Interviewer: The target is a DUF86 domain-containing protein from Bifidobacterium.

Target sequence: MNDDREGHGMGIVGERDMMHIVAIMRAMKDAQRFLGDMSLEEFHDDDKTQNAVAMAVARVGEHVKGLSRGFRESEPETEWKAIAGTRDWIVHDYDELDFGRLYHAVKRELPAVIDVLQPYIDSQKGIVVRDAAPFDVPMI

Starting minibinder: MSEELKRIIEEAERVVEEIAEEAERKGRRPPPPFFGLSLFVFSKSLPRSEEKMREILERLKRIKARQAAQ

Backbone model:
Amino acid sequence: MNDDREGHGMGIVGERDMMHIVAIMRAMKDAQRFLGDMSLEEFHDDDKTQNAVAMAVARVGEHVKGLSRGFRESEPETEWKAIAGTRDWIVHDYDELDFGRLYHAVKRELPAVIDVLQPYIDSQKGIVVRDAAPFDVPMI
Amino acid sequence: MSEELKRIIEEAERVVEEIAEEAERKGRRPPPPFFGLSLFVFSKSLPRSEEKMREILERLKRIKARQAAQ
């Protein structure tokens, strides 16, 4: 008999939080894909890519705002409020965006956020067999 | 902007760069909170009170300390 807290297996991840996690992961992967192997100098000269990457990062922040407090508390070392703030940074700094900072954030810093969320994606795929198999976590 | 707030912001900027340089030197990623914190530190339009920036600076220092312990 379960108690009313359904988070015991994977903390407190509900269907709504999973929907946001999937959207966050997609937005992060889009930012990486749009930027590709572009150098910083090429990125500074490519306003179409600048806008695509900025919008993808804003999508990350927007979906992080949608995560439940319960989920955020289950990952306390990921300071979700700071990540949610990326949407506000994009929207309010639009005419003065520091594209050098944006470039480095996507290239150097975004992978660690992906690593936090990847186990939730992998665990959703393995929910049926969670007692039998550990997460398949990438070596990094 | 007050002189104290300017000093705190400049220190936060330095710590951001130190974390990034150490991560590159070790070939390791900065930890997850750094993504949002690094962008906020360089924001021109978001409110940056002295209290908020001190909080952010303390969080950045904790990240740096964990990075050094790896």
């Amino acid at each position: 008999m379960n108690d009313d807290r359904e988070g015991h297996g994977m903390g407190i991840v509900g269907e709504r939080d999973m929907m946001h996690i999937v959207a966050i992961m997609r937005a992060m992967k889009d930012a990486q894909r749009f930027l590709g192997d572009m150098s910083l100098e090429e990125f500074h000269d490519d306003d179409k890519t600048q806008n695509a990457v900025a919008m993808a990062v804003a999508r990350v922040g927007e979906h992080v705002k949608g995560l439940s407090r319960g989920f955020r508390e289950s990952e306390p070392e990921t300071e979700w409020k700071a990540i949610a703030g990326t949407r506000d940074w994009i929207v309010h700094d639009y005419d003065e965006l520091d594209f050098g900072r944006l470039y480095h954030a996507v290239k150097r810093e975004l992978p660690a956020v992906i690593d936090v969320l990847q186990p939730y994606i992998d665990s959703q795929k393995g929910i049926v067999v969670r007692d039998a198999a550990p997460f398949d976590v990438p070596m990094i | 902007m007050s002189e104290e707030l300017k000093r705190i912001i400049e220190e936060a900027e330095r710590v951001v760069e130190e974390i990034a340089e150490e991560a590159e030197r070790k070939g390791r990623r900065p930890p997850p909170p750094f993504f949002g914190l690094s962008l906020f530190v360089f924001s021109k339009s978001l409110p940056r009170s002295e209290e908020k920036m001190r909080e952010i600076l303390e969080r950045l220092k904790r990240i740096k300390a964990r990075q050094a312990a790896q």

All structures and outcomes here are computed predictions, untested by experiment.

Up, down, or flat: predicted binding after the binder substitutions F to L at position 35, F to L at 42 and S to T at 43?

Designer: Sharply down, so the starting design remains the baseline. Binder F35 nestles among target I83, L110 and V113, F42 rests against target R101, and S43 hydrogen-bonds to target D93. The variant has no reliable placement, and any of these changes could be responsible.

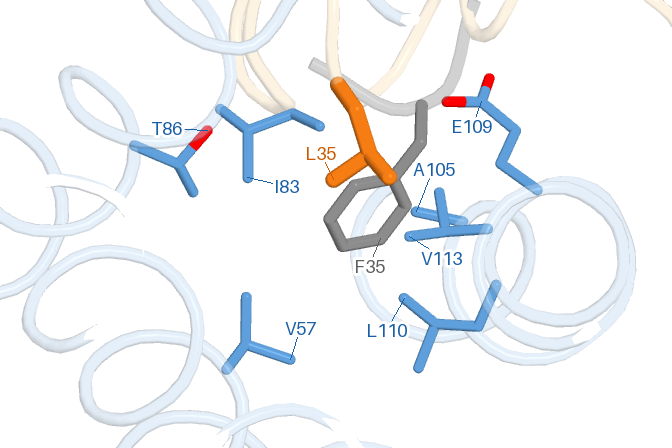
F35L near target I83, L110 and V113, with the old side chain gray, the new orange and target residues blue. The close-ups each come from a single predicted structure, whose polar contacts are dashed; a bond that most other predictions lack is treated as absent in the text.

Interviewer: Do P to K at position 33, F to V at 35 and F to W at 42 reduce affinity?

Designer: Yes, predicted affinity decreases. The binder's loop residue P33 lay against target T78 and E79. Lysine may loosen that loop, and valine may underfill F35's pocket, though the new contacts are uncertain.

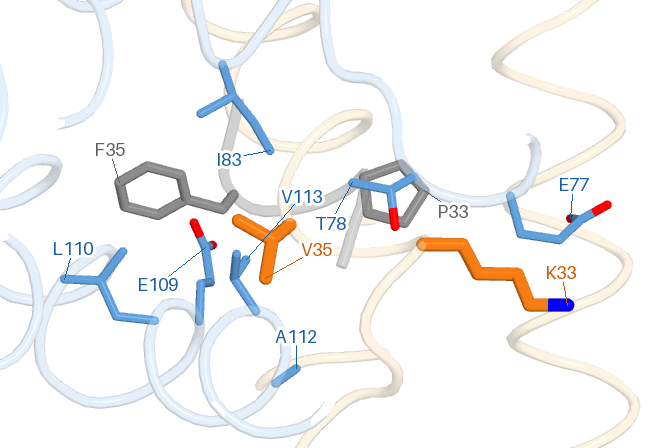
F35V and P33K near target T78, I83 and L110.

Interviewer: What consequence does G to W at position 36 have?

Designer: Modelled binding becomes much weaker. Binder G36 only grazes target A82, I83 and T86. Presumably the loop has no room for a large ring here, or needs glycine's backbone freedom.

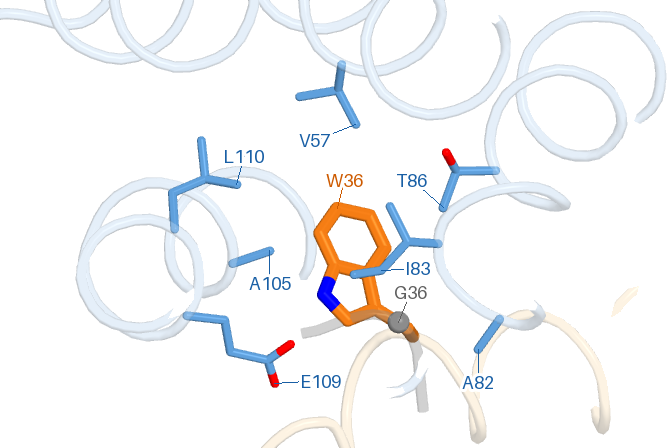
G36W near target A82, I83 and T86.

Interviewer: With P to D at position 31, L to F at 37 and L to F at 46, does binding match, exceed or fall short of the baseline?

Designer: It is predicted to fall short. Binder P31 makes little contact, but L37 touches target A82, and L46 meets target D88, W89 and H92. Rigid rings may fit those surfaces less well.

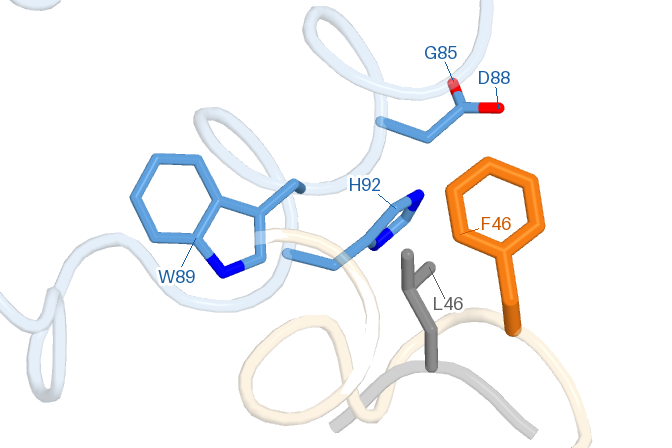
L46F overlaid on the baseline pose, near target D88, W89 and H92.

Interviewer: Is the variant with F to Y at position 35 worse at binding?

Designer: Yes, it is predicted to be worse. This trial isolates one added hydroxyl, which is probably costly to bury among target I83, L110 and V113.

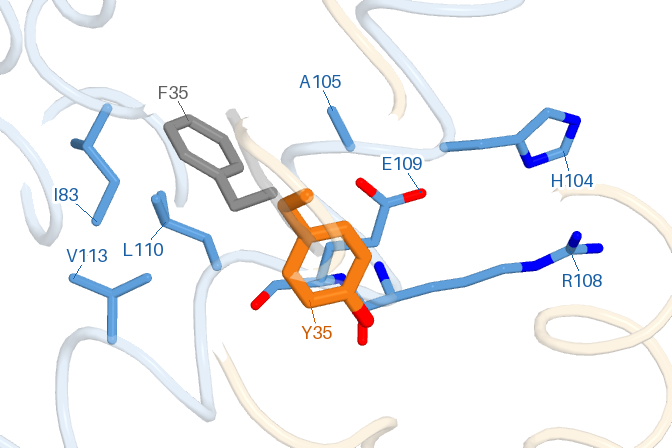
F35Y overlaid on the baseline pose, near target I83, L110 and V113.

Interviewer: Are E to W at position 17, F to H at 34 and R to K at 62 tolerated?

Designer: No, computed affinity drops. Of these, only binder F34 had a steady partner, target E109. Histidine may cover it less well, though the two helix substitutions could also matter.

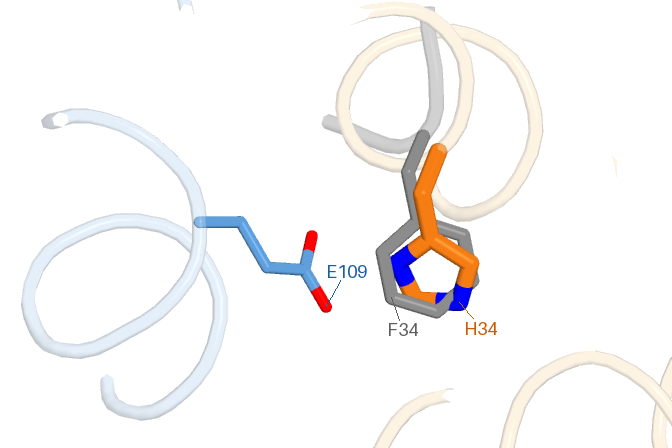
F34H beside target E109.

Interviewer: Up, down, or flat after F to Q at position 35, K to R at 52 and R to A at 59?

Designer: Far down, in the prediction. Glutamine brings a polar group to a largely hydrophobic pocket, and alanine cannot keep R59's salt bridge to target E79. Binder K52 had no lasting contact.

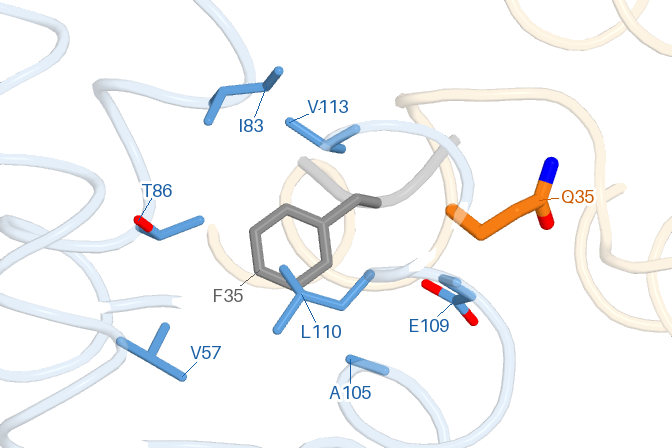
F35Q overlaid on the baseline pose, near target I83 and L110.

Interviewer: Do P to I at position 30, G to W at 36 and E to L at 50 reduce affinity?

Designer: Yes, predicted affinity falls steeply. Binder P30 only brushes the target, and E50 has no steady partner. Tryptophan at 36 was very damaging alone, so it could suffice here.

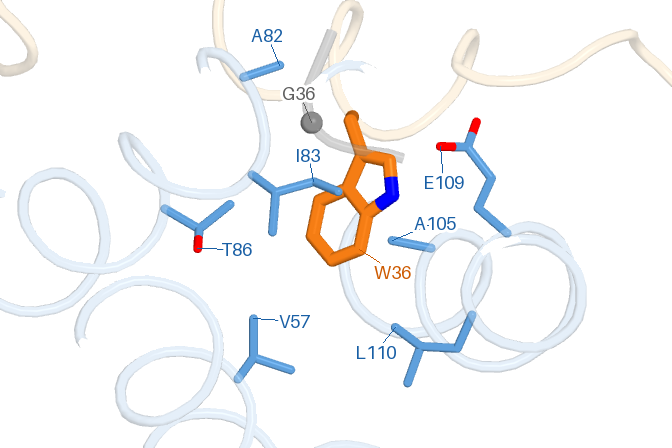
G36W near target V57, A82 and I83.

Interviewer: What follows from K to R at position 26, P to S at 33 and G to W at 36?

Designer: Expected binding becomes much weaker. Binder K26 made no stable contact, while P33 lay on target T78 and E79. With tryptophan again at 36, the other substitutions cannot be judged.

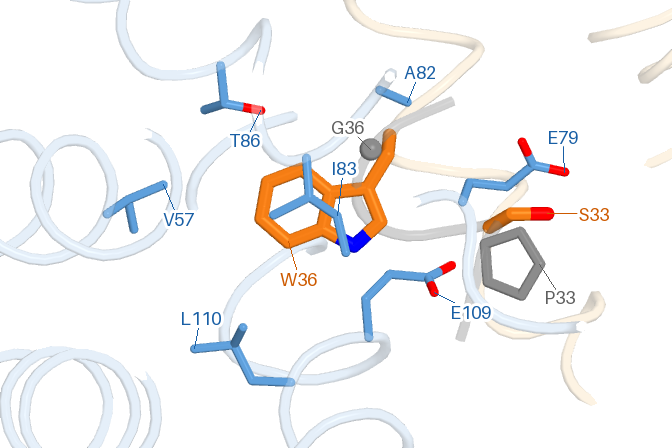
G36W and P33S near target E79, A82 and I83.

Interviewer: How do P to A at position 32, G to W at 36 and F to H at 42 compare with the baseline?

Designer: Predicted binding falls far short. Beyond the likely crowding at 36, alanine may give up some of P32's fit against target T78, A112, V113 and V116.

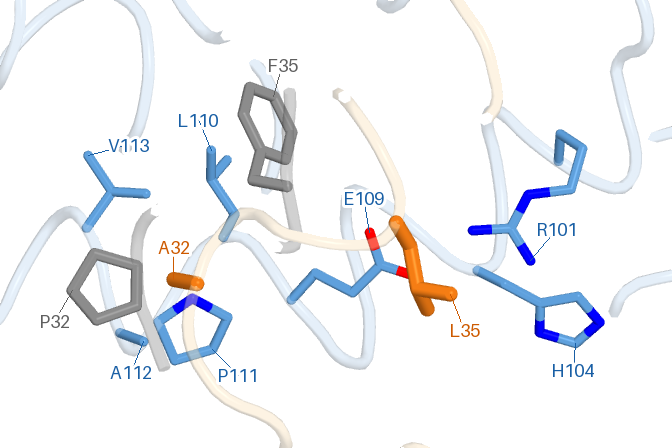
F35L and P32A overlaid on the baseline pose, near target L110, A112 and V113.

Interviewer: That question covered the eleventh trial. The tenth combines P to A at position 32, F to L at 35 and S to L at 38. Is it worse at binding?

Designer: Yes, it too is predicted to be far worse. Two packing side chains shrink, and leucine cannot make S38's hydrogen bonds to target R101 and E109. Neither trial isolates alanine at 32.

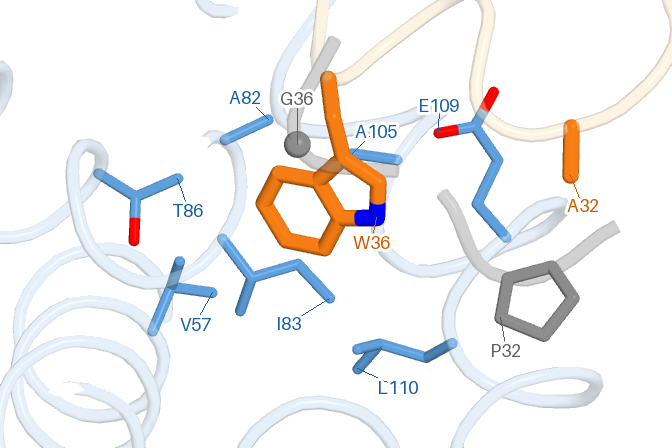
G36W and P32A, from the eleventh trial, near target A82, I83 and T86.

Interviewer: Are P to L at position 31, F to R at 35 and K to Q at 44 tolerated?

Designer: No, much predicted affinity is lost. A charge in F35's pocket is the likeliest cause, since binder P31 hardly reaches target A112 and K44 holds target D93 through its backbone.

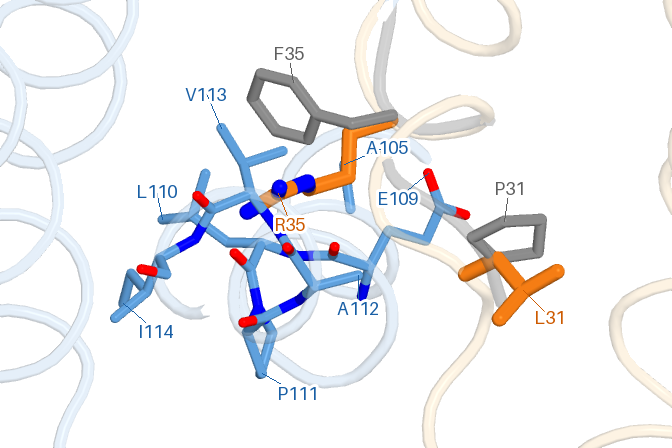
F35R and P31L overlaid on the baseline pose, near target L110, A112 and V113.

Interviewer: Up, down, or flat after L to W at position 37, S to F at 43 and K to Y at 44?

Designer: Steeply down, as modelled. Phenylalanine lacks the hydroxyl that S43 offers target D93, and tryptophan may crowd target A82.

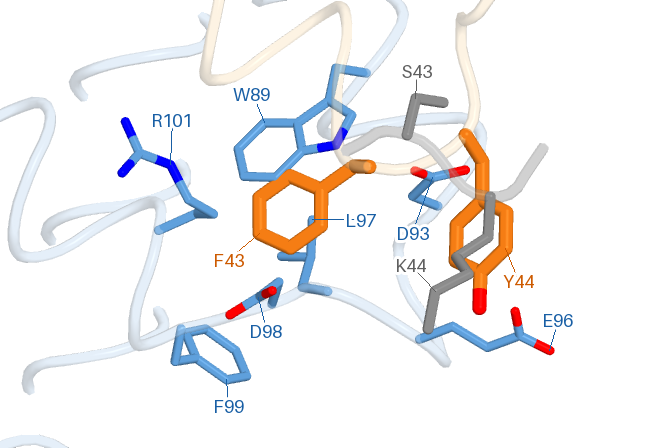
S43F and K44Y overlaid on the baseline pose, near target W89, D93 and E96.

Interviewer: Does K to I at position 44 reduce affinity?

Designer: Yes, predicted affinity decreases, leaving the starting design as the baseline. The backbone bond to target D93 doesn't explain this. Lysine may suit the acidic surroundings, or branched isoleucine may strain the loop.

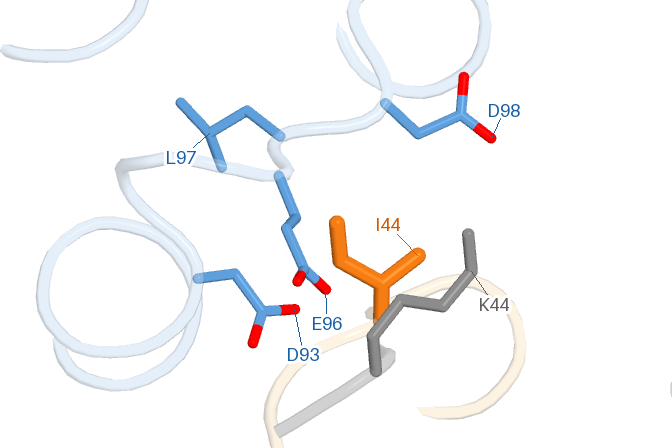
K44I overlaid on the baseline pose, near target D93, E96 and D98.

Interviewer: What consequence do E to R at position 17, R to N at 29 and R to E at 59 have?

Designer: Predicted binding becomes much stronger, and all three enter the baseline. The contacts don't explain why. Binder position 17 has no steady partner before or after. Position 29 loses its salt bridge to target D115 and now rests on target R108 and P111. Position 59 trades its salt bridge with target E79 for a like-charge approach. Elsewhere, binder K44 gains contact with target E96.

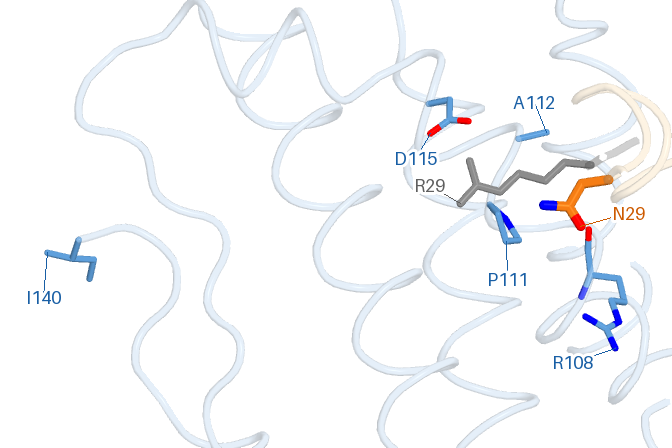
R29N near target R108, P111 and D115.

Interviewer: With P to L at position 30, P to S at 33 and E to R at 59, does binding match, exceed or fall short of that baseline?

Designer: It is predicted to exceed it, and all three carry forward. Where proline only skimmed the surface, binder L30 touches target E109 and forms a backbone hydrogen bond with target R108. Position 33 exchanges packing on target E79 for a backbone bond with target E77, and R59 restores the salt bridge to target E79. Removing prolines may let the loop settle, but the credit can't be divided.

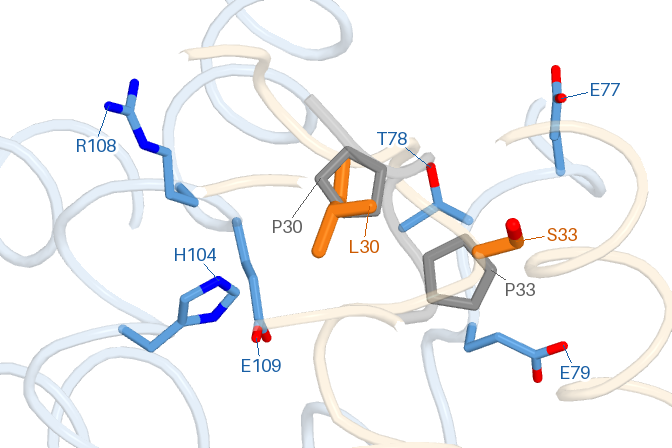
P33S and P30L near target E77, R108 and E109.

Interviewer: Is the variant with N to D at position 29, S to E at 38 and S to D at 43 worse?

Designer: Yes, its predicted binding is far worse, so the baseline stands. Binder N29 touched target P111, while the serines' hydrogen-bond partners included target E109 and D93. Acidic replacements probably repel those carboxylates.

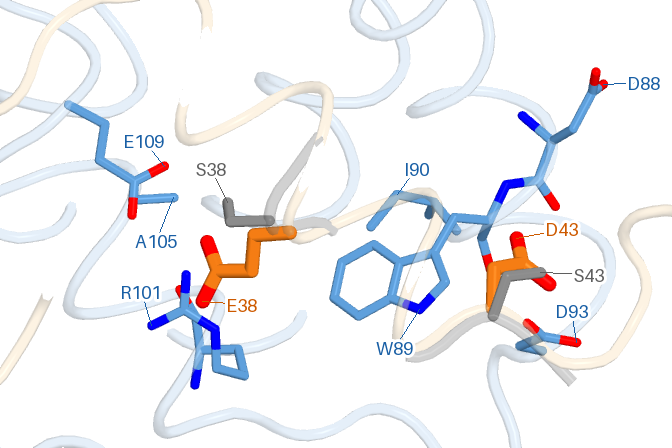
S43D and S38E overlaid on the baseline pose, near target D93, R101 and E109.

Interviewer: Is F to L at position 40 tolerated without loss of affinity?

Designer: Yes, and predicted affinity even improves, so it is kept. F40, in the binder's second helix, had no consistent contact, whereas leucine settles against target A82 and G85. It may fit better over those small residues. Binder L39 also regains target A105, although L30 loses its backbone bond to target R108.

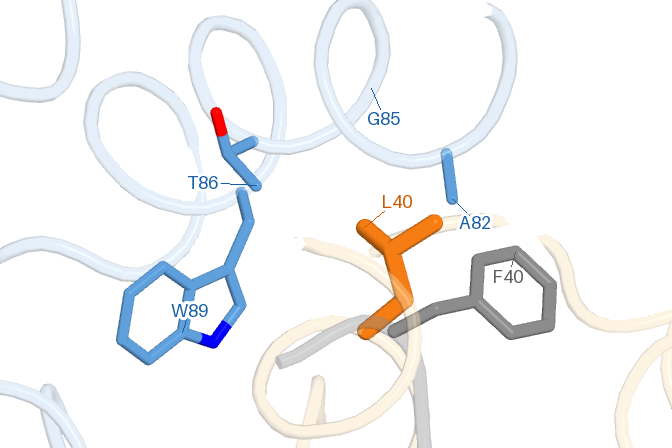
F40L near target A82 and G85.

Interviewer: Up, down, or flat after G to Y at position 36, L to M at 37 and S to R at 43?

Designer: Far down, by prediction, so none is kept. Tyrosine probably crowds position 36 as tryptophan seems to. The others may disturb L37's contact with target E79 and A82, and S43's bond to target D93.

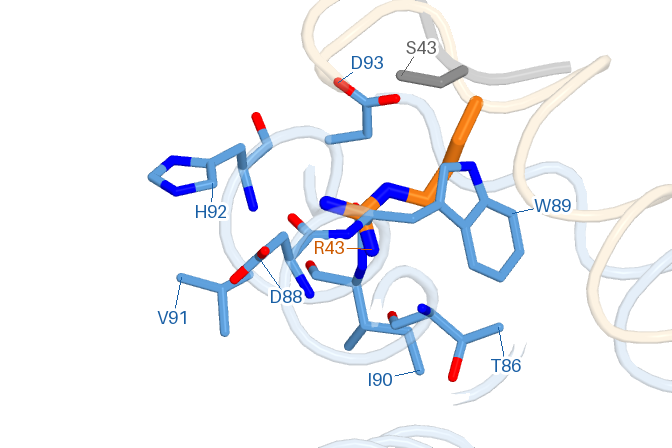
S43R overlaid on the baseline pose, near target W89 and D93.

Interviewer: Which design is best overall?

Designer: The one carrying R17, N29, L30, S33 and L40, predicted to bind far better than the start: MSEELKRIIEEAERVVREIAEEAERKGRNLPPSFFGLSLLVFSKSLPRSEEKMREILERLKRIKARQAAQ

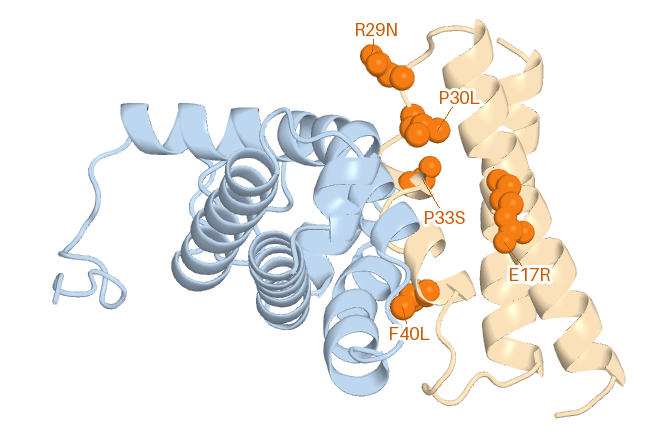
The final complex, with the target pale blue, the binder pale orange and side chains differing from the start as orange spheres.

Interviewer: What does this target want from a binder?

Designer: The predictions favor phenylalanine at binder position 35, among target I83, L110 and V113, with glycine at 36, leucine at 40 and lysine at 44. Single substitutions support each choice.

The modelled contacts also suggest keeping binder P32 against target A112 and V116, and leucines at 39 and 46 around target W89. Serines suit binder position 38, facing target E109, and positions 43 and 45, facing target D93. Binder R59 and R66 pair with target E79 and E77, though one large gain comes despite losing the first pair.

The predictions argue against rings at 36 and, mostly from combined substitutions, against smaller or more polar residues at 35 and bulky or acidic ones at 38 and 43.